A surface that mixes greasy side chains with acidic ones poses a chemical problem: a binder has to cover the hydrocarbon without paying too much for the charges beside it. The site here, on the dehydratase FabZ from Chloroflexus aggregans, sets leucines, alanines and prolines among glutamates, and the binder is a nanobody of 112 residues. Every structure described, and every gain, loss or tie in binding, comes from computation rather than measurement.

The target sequence is MLSIQEIMALIPHRYPFLLVDRIVELEPGVRAVGEKLVSANEPYFQGHFPGNPIMPGVLILEALAQTGAVAALSLPEHAGKLVLFAGIDGARFKRVVRPGDTLRLEVQLERMRRGIGKGQARATVADQLACEAELLFAVTDPTK

The starting nanobody is EVQLVESGGGLVQAGGSLRLSCVASGITFDKGLNAWYRQPPGNERDWVATIFDGSIFYADSVKGRFTVSRDNAKNTLYLQMNSLEPEDTATYYCWDHKNKIWGQGTLVTVSS

Co-folded model of the target and the binder:
């Protein structure tokens, strides 16, 4: 299981935009399973929505993408690079996610070609589907 | 000068065991990500195992048979390979993620 400090050594995301707390399964370039503990004190709950805290669906997709980035950037050929969205297809949001929920973030990467890839992503709470999507992404060198 | 040097490969009968070593020079192993990869003859390089601080991950094909470890005092990464099968025949490579370097490889041949 990768801790938050180990995740930060693999991906560049930081507070307040680091949305994966640990990695419980990892196969470099193939798959990762992450966890996010959804907490009441996260800053987006102030606005989404006042009096009714609900995790924005787009941030669930971001958490899935960061989980996939751990899998992608743990490959030797991608060490130190950036992962950027190229597309999101077929996104479905099946359950509302609230403070107190634990998200299980599962991303299965398809074969990557020249830094372009696709991942099948599923987020669950207590084994119930909350979000699914196909993530299209590019792996690129950091901007200088 | 930074390099990783693997050793311990050789010819072994199916069911046998080998212990591979990867000695680092010019860098020190610490809590970072180190890994073993292997390249079977005529095939692409495949992931075998990763050690990252106290976390260890194995490819499904080697779980229960292979054990990765790291001795920071000796600056050495190890791969203990038990119950070897002909499919384990490959050149085995050591990887350091922080410095982005490969070893030169050590050949393991498992005969039936």
């Amino acid at each position: 299981m990768l801790s938050i400090q180990e995740i930060m050594a693999l991906i560049p995301h930081r507070y307040p935009f680091l949305l994966v707390d640990r990695i419980v399964e990892l196969e470099p370039g193939v798959r990762a399973v992450g966890e996010k503990l959804v907490s009441a004190n996260e800053p987006y709950f102030q606005g989404h929505f006042p009096g009714n805290p609900i995790m924005p669906g787009v941030l669930i997709l971001e958490a899935l993408a960061q989980t996939g980035a751990v899998a992608a950037l743990s490959l030797p050929e991608h060490a130190g690079k950036l992962v950027l969205f190229a597309g999101i297809d077929g996104a479905r949001f099946k359950r509302v996610v609230r403070p107190g929920d634990t998200l299980r973030l599962e991303v299965q990467l398809e074969r990557m070609r020249r830094g372009i890839g696709k991942g099948q992503a599923r987020a669950t709470v207590a084994d119930q589907l909350a979000c699914e999507a196909e993530l299209l992404f590019a792996v690129t060198d950091p901007t200088k | 000068e930074v390099q990783l040097v693997e050793s311990g490969g050789g010819l072994v009968q199916a069911g046998g065991s080998l212990r591979l070593s990867c000695v680092a020079s010019g860098i020190t192993f610490d809590k970072g990500l180190n890994a073993w990869y292997r390249q079977p003859p005529g095939n692409e390089r495949d992931w075998v195992a990763t050690i990252f601080d106290g976390s260890i991950f194995y490819a499904d094909s080697v779980k229960g048979r292979f054990t990765v470890s790291r001795d920071n005092a000796k600056n050495t990464l190890y791969l203990q390979m038990n119950s070897l099968e002909p499919e384990d025949t490959a050149t085995y490579y050591c990887w350091d993620h922080k410095n982005k370097i490969w070893g030169q490889g050590t050949l393991v041949t498992v005969s039936s």

Residues are numbered sequentially along each chain, without an antibody numbering scheme. Each mutant is built on, and compared with, the best design so far, called the template.

Carrying arginine in place of His97, the binder is predicted to bind about as well as the template. This CDR3 histidine hydrogen-bonds to the backbone of target Leu73 and rests against Ser74 and Ala79. Arginine keeps the bond and the Ala79 contact while trading Ser74 for Leu10, apparently an even exchange. Histidine stays.

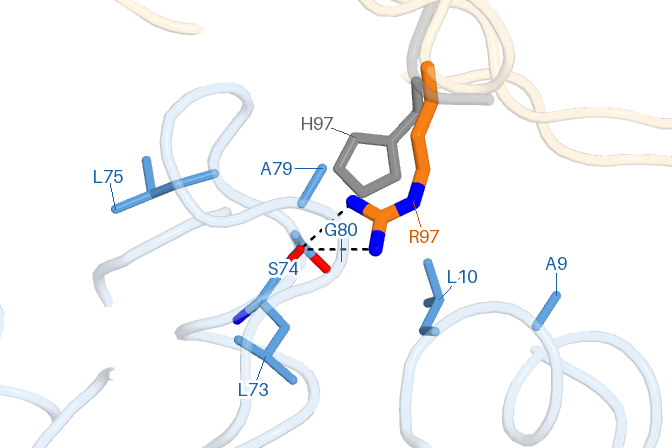
Arginine in place of His97 near target Leu10, Leu73, Ser74 and Ala79, with the old side chain gray, the new one orange and target residues blue. Only one of the repeated predictions is pictured each time, with dashes for its possible hydrogen bonds; the discussion ignores those that don't recur across predictions.

If you put alanine in place of Ser55, predicted binding goes up. In CDR2, the serine hydrogen-bonds to the backbone of target Met1. Alanine gives that up and nestles against Met1 and Leu2, suggesting that a methyl group serves these greasy neighbours better than a hydroxyl does. Ala55 joins the template.

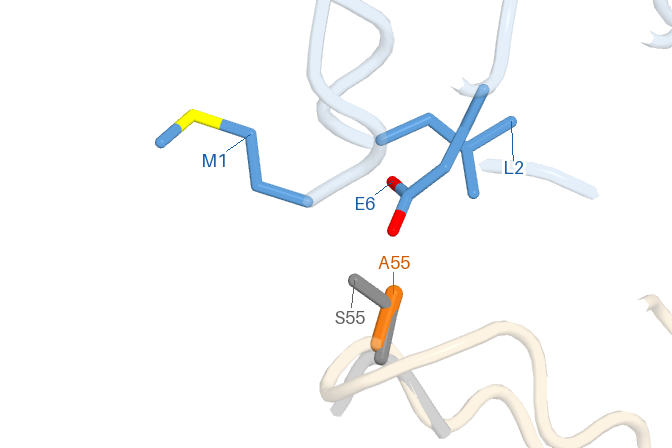
Alanine in place of Ser55, beside target Met1, Leu2 and Glu6.

With leucine in place of Ala55, the template is expected to remain the better binder by far. The mutant cannot be placed reliably on the target, so there are no new contacts to inspect. The space that accepts a methyl beside target Met1 and Leu2 may be too small for leucine.

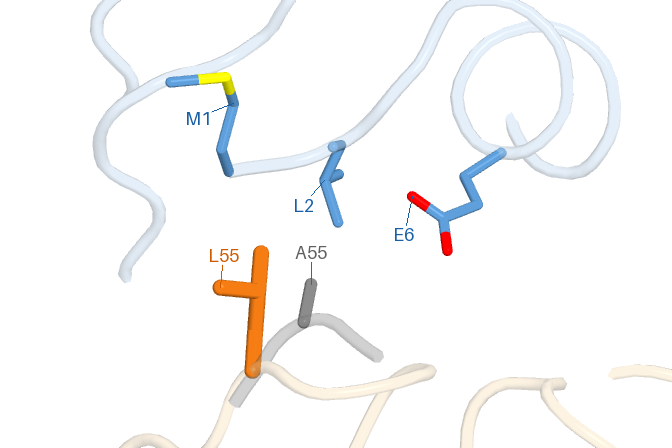
Leucine in place of Ala55, beside target Met1, Leu2 and Glu6.

For tryptophan in place of His97, the prediction is a large setback. The larger ring retains the bond to target Leu73 and the Ala79 contact, loses Ser74, and reaches Ala9 and Leu10. Arginine makes a similar trade harmlessly, so the contacts alone do not explain the loss; rigid bulk may be harder to accommodate.

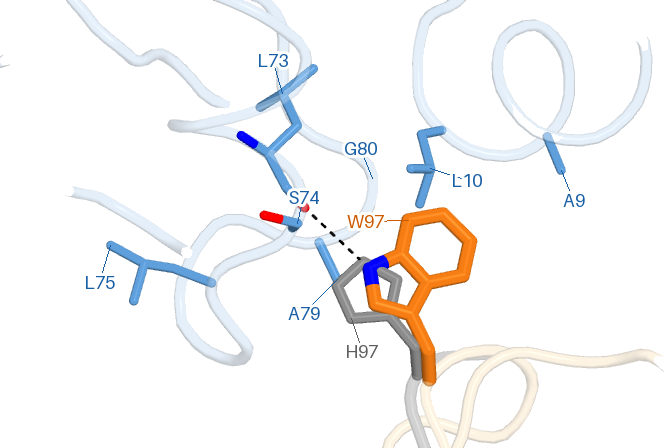
Tryptophan in place of His97, near target Ala9, Leu10, Leu73 and Ala79.

Carrying leucine in place of Trp95, the binder is predicted to be severely impaired. This CDR3 tryptophan lies against target Pro76, as do the binder's framework residues Tyr37 and Trp102. Proline rings pair well with aromatic faces, which leucine lacks, although this mutant yields no dependable model in which to check that explanation.

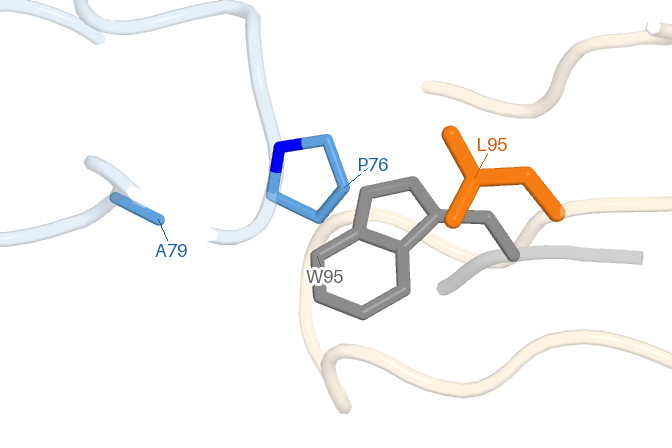
Leucine in place of Trp95, with target Pro76 and Ala79.

If you put methionine in place of Phe52, computed binding rises. Both side chains reach from CDR2 to target Leu2, Glu6 and Leu10, so the partners do not account for the gain. Methionine is nonpolar but flexible, and may follow this surface more closely than a flat ring. Met52 is carried forward.

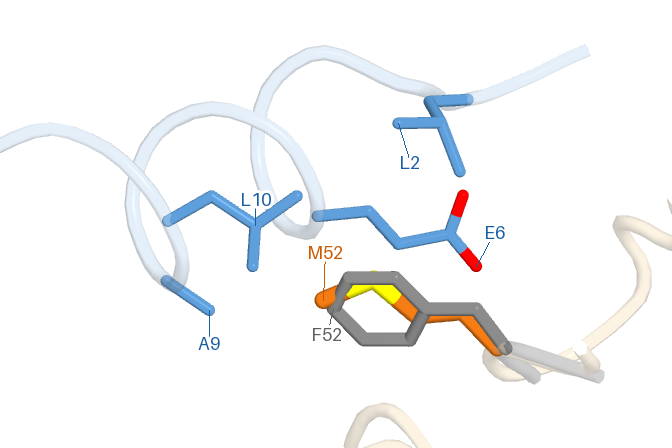
Methionine in place of Phe52, against target Leu2, Glu6 and Leu10.

Should tyrosine go in place of Met52, the template is predicted to stay far ahead. Tyrosine touches the same three target residues and even adds a hydrogen bond to the backbone of Glu6. Both aromatics trail methionine here, which suggests that fit matters more than an extra bond.

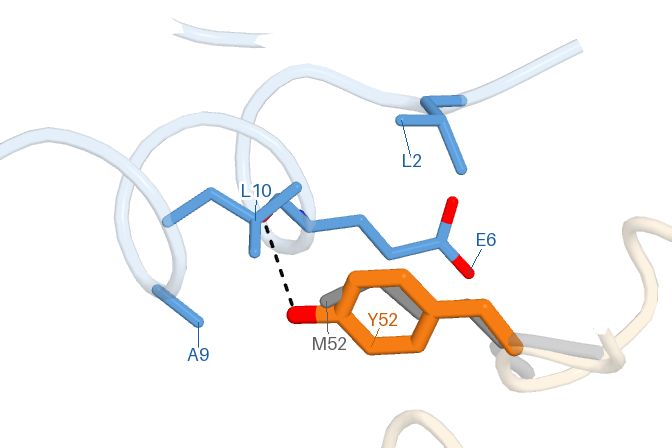
Tyrosine in place of Met52, against target Leu2, Glu6 and Leu10.

The computed verdict on isoleucine in place of Trp95 is a major setback. Isoleucine still touches target Pro76, but the binder's Tyr37 no longer does, and a new hydrogen bond from binder Lys100 to the backbone of target Ala79 fails to compensate. The tryptophan seems to support the whole aromatic cluster around the proline.

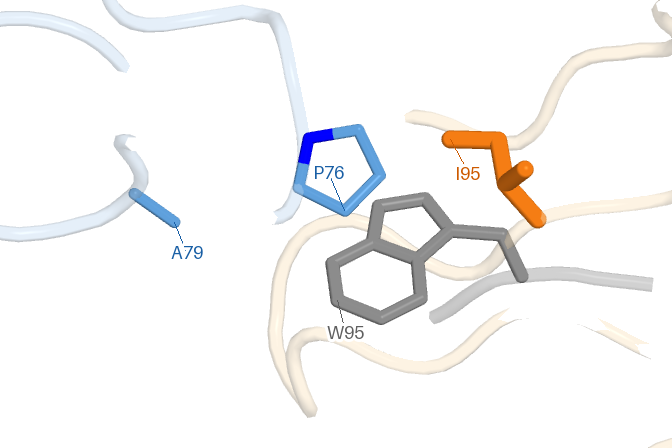
Isoleucine in place of Trp95, with target Pro76 and Ala79.

Carrying glycine in place of Asp53, the binder is predicted to improve on the template. The CDR2 aspartate presses against target Glu6, bringing two negative charges together. Glycine only grazes Glu6, and binder Leu33 gains a contact with target Ser74. Relief from repulsion is a likely contributor, though the substitution removes bulk as well as charge. Gly53 enters the template.

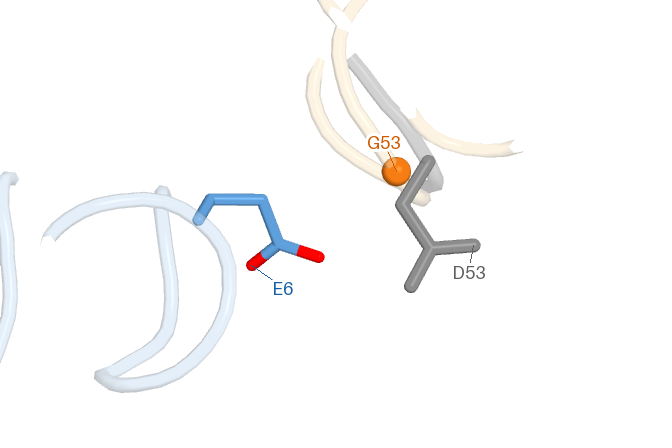
Glycine in place of Asp53, beside target Glu6.

If you put isoleucine in place of Phe57, predicted binding falls steeply. The CDR2 phenylalanine spans target Leu2, Glu25 and Leu26, whereas isoleucine reaches only Leu26. Binder Ala55 also loses target Met1, while the backbone of binder Gly54 gains a hydrogen bond to target Glu6. Being hydrophobic appears insufficient without the ring's breadth.

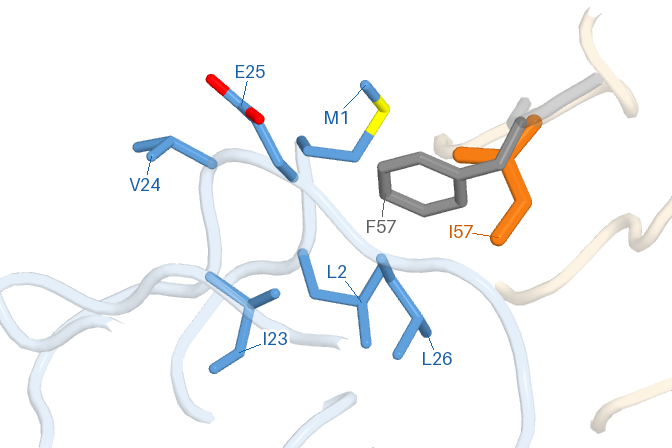
Isoleucine in place of Phe57, near target Met1, Leu2, Glu25 and Leu26.

With glutamine in place of Gly53, the template is expected to be much the better binder. The backbones of binder residues 53 and 54 now hydrogen-bond to target Glu6, but binder Leu33 loses target Ser74. Glutamine is neutral, so avoiding negative charge is evidently not all that this position asks.

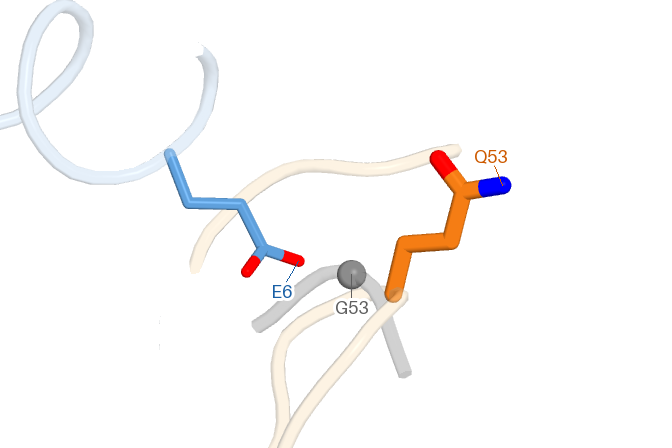
Glutamine in place of Gly53, beside target Glu6.

For tyrosine in place of Phe57, the prediction is a setback. The ring keeps target Leu2, Glu25 and Leu26, and the residue adds hydrogen bonds to the backbones of Met1 and Ile23. The loss is milder than with isoleucine, consistent with the ring being useful. The contacts do not explain why there is a loss, though stripping water from a hydroxyl can cost more than its bonds repay.

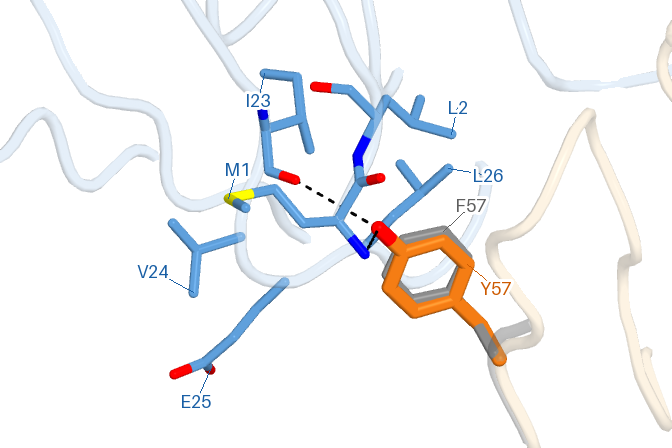
Tyrosine in place of Phe57, near target Met1, Leu2, Ile23, Glu25 and Leu26.

Carrying tyrosine in place of Gly53, the binder is predicted to be greatly weakened. Tyrosine leans on target Glu6, and again binder Leu33 parts from target Ser74. A side chain here may hold the nanobody in a slightly different seat, at the expense of packing elsewhere.

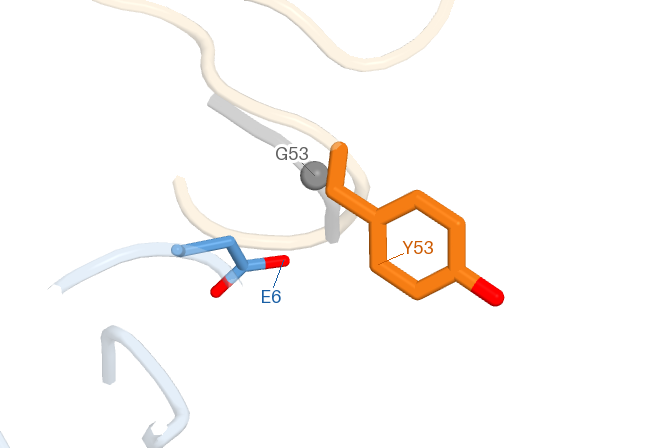
Tyrosine in place of Gly53, beside target Glu6.

If you put leucine in place of Trp95 again, now with Met52 and Gly53 in the template, predicted binding goes down, though less steeply than before. This time the model shows leucine touching target Pro76. As with isoleucine, binder Tyr37 loses the proline and binder Lys100 bonds to the backbone of target Ala79, reinforcing the inference that a smaller aliphatic group leaves the cluster incomplete.

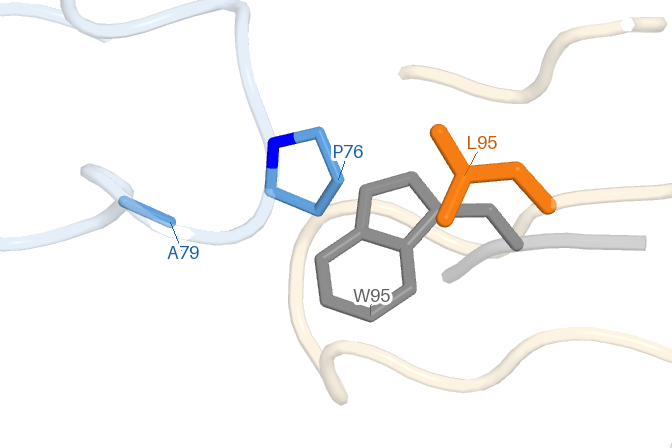
Leucine in place of Trp95 on the updated template, with target Pro76 and Ala79.

Should asparagine go in place of Leu33, the template is expected to remain the better binder. From CDR1, the leucine contacts target Leu10 and Ser74. Asparagine merely brushes Leu10 and misses Ser74, so the polar amide probably forfeits useful nonpolar packing.

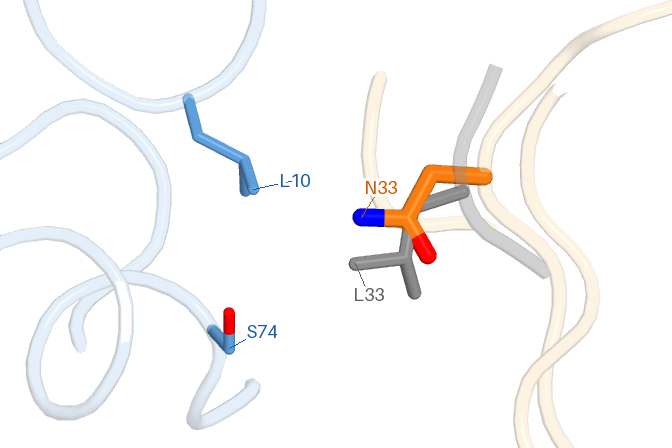
Asparagine in place of Leu33, near target Leu10 and Ser74.

The computed verdict on isoleucine in place of Gly53 is a large setback. As with glutamine, the binder's backbone at 53 and 54 bonds to target Glu6, while binder Leu33 loses target Ser74. Acidic, amide, aromatic and aliphatic side chains all go without that contact, pointing to a need for space or for glycine's backbone freedom.

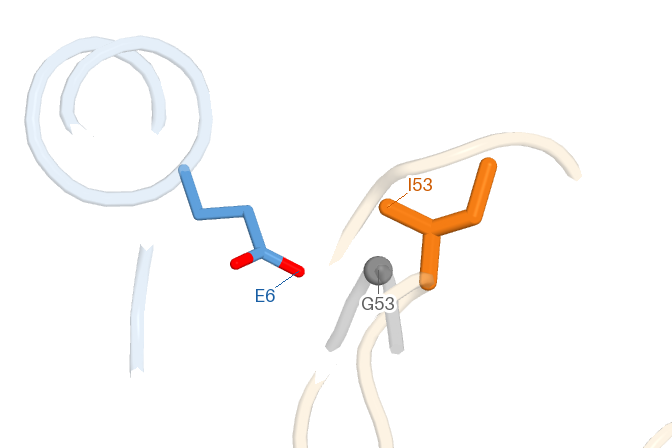
Isoleucine in place of Gly53, beside target Glu6.

Carrying valine in place of His97, the binder is predicted to be badly impaired. No trustworthy arrangement of the complex emerges, so any explanation is tentative. Valine's short side chain cannot hydrogen-bond to target Leu73, although tryptophan shows that keeping this bond is not enough by itself.

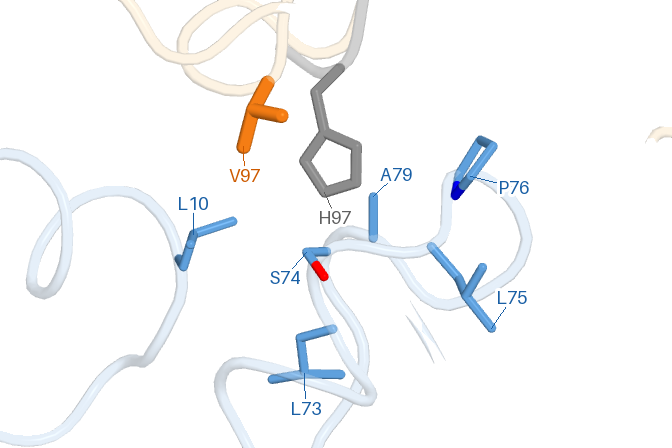
Valine in place of His97, near target Leu73, Ser74 and Ala79.

The best design overall carries methionine in place of Phe52, glycine in place of Asp53 and alanine in place of Ser55, all in CDR2. It is predicted to bind far better than the starting nanobody, and its interface is modelled with confidence.

Its sequence is EVQLVESGGGLVQAGGSLRLSCVASGITFDKGLNAWYRQPPGNERDWVATIMGGAIFYADSVKGRFTVSRDNAKNTLYLQMNSLEPEDTATYYCWDHKNKIWGQGTLVTVSS

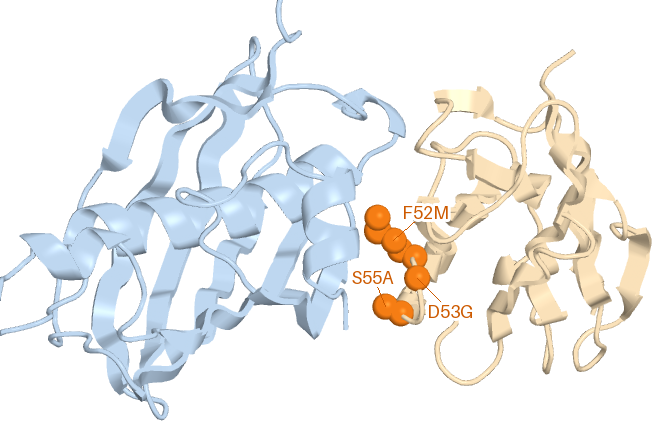
The whole final complex, with the target pale blue, the binder pale orange and the side chains that differ from the start as orange spheres.

Around target Met1, Leu2 and Leu10, the predictions favor nonpolar side chains of well-matched shape: leucine at binder position 33, flexible methionine at 52, small alanine at 55, and phenylalanine at 57, which also covers target Glu25 and Leu26. Beside target Glu6, they favor glycine at 53. Target Pro76 is best served by tryptophan at binder position 95, together with Tyr37 and Trp102. At 97, histidine or arginine supplies a hydrogen bond to the backbone of target Leu73. Binder Trp47 lies against target Glu27 and Pro28, and binder Lys100 against target Ala79, but these two, like Tyr37 and Trp102, are never varied.

The predictions argue against negative charge or bulk at 53, a large side chain at 55, rings at 52, a polar amide at 33, aliphatic replacements at 57 or 95, and tryptophan or valine at 97. They also caution against adding hydrogen bonds for their own sake, as tyrosine does at 52 and 57: on this surface, close nonpolar fit appears to count for more.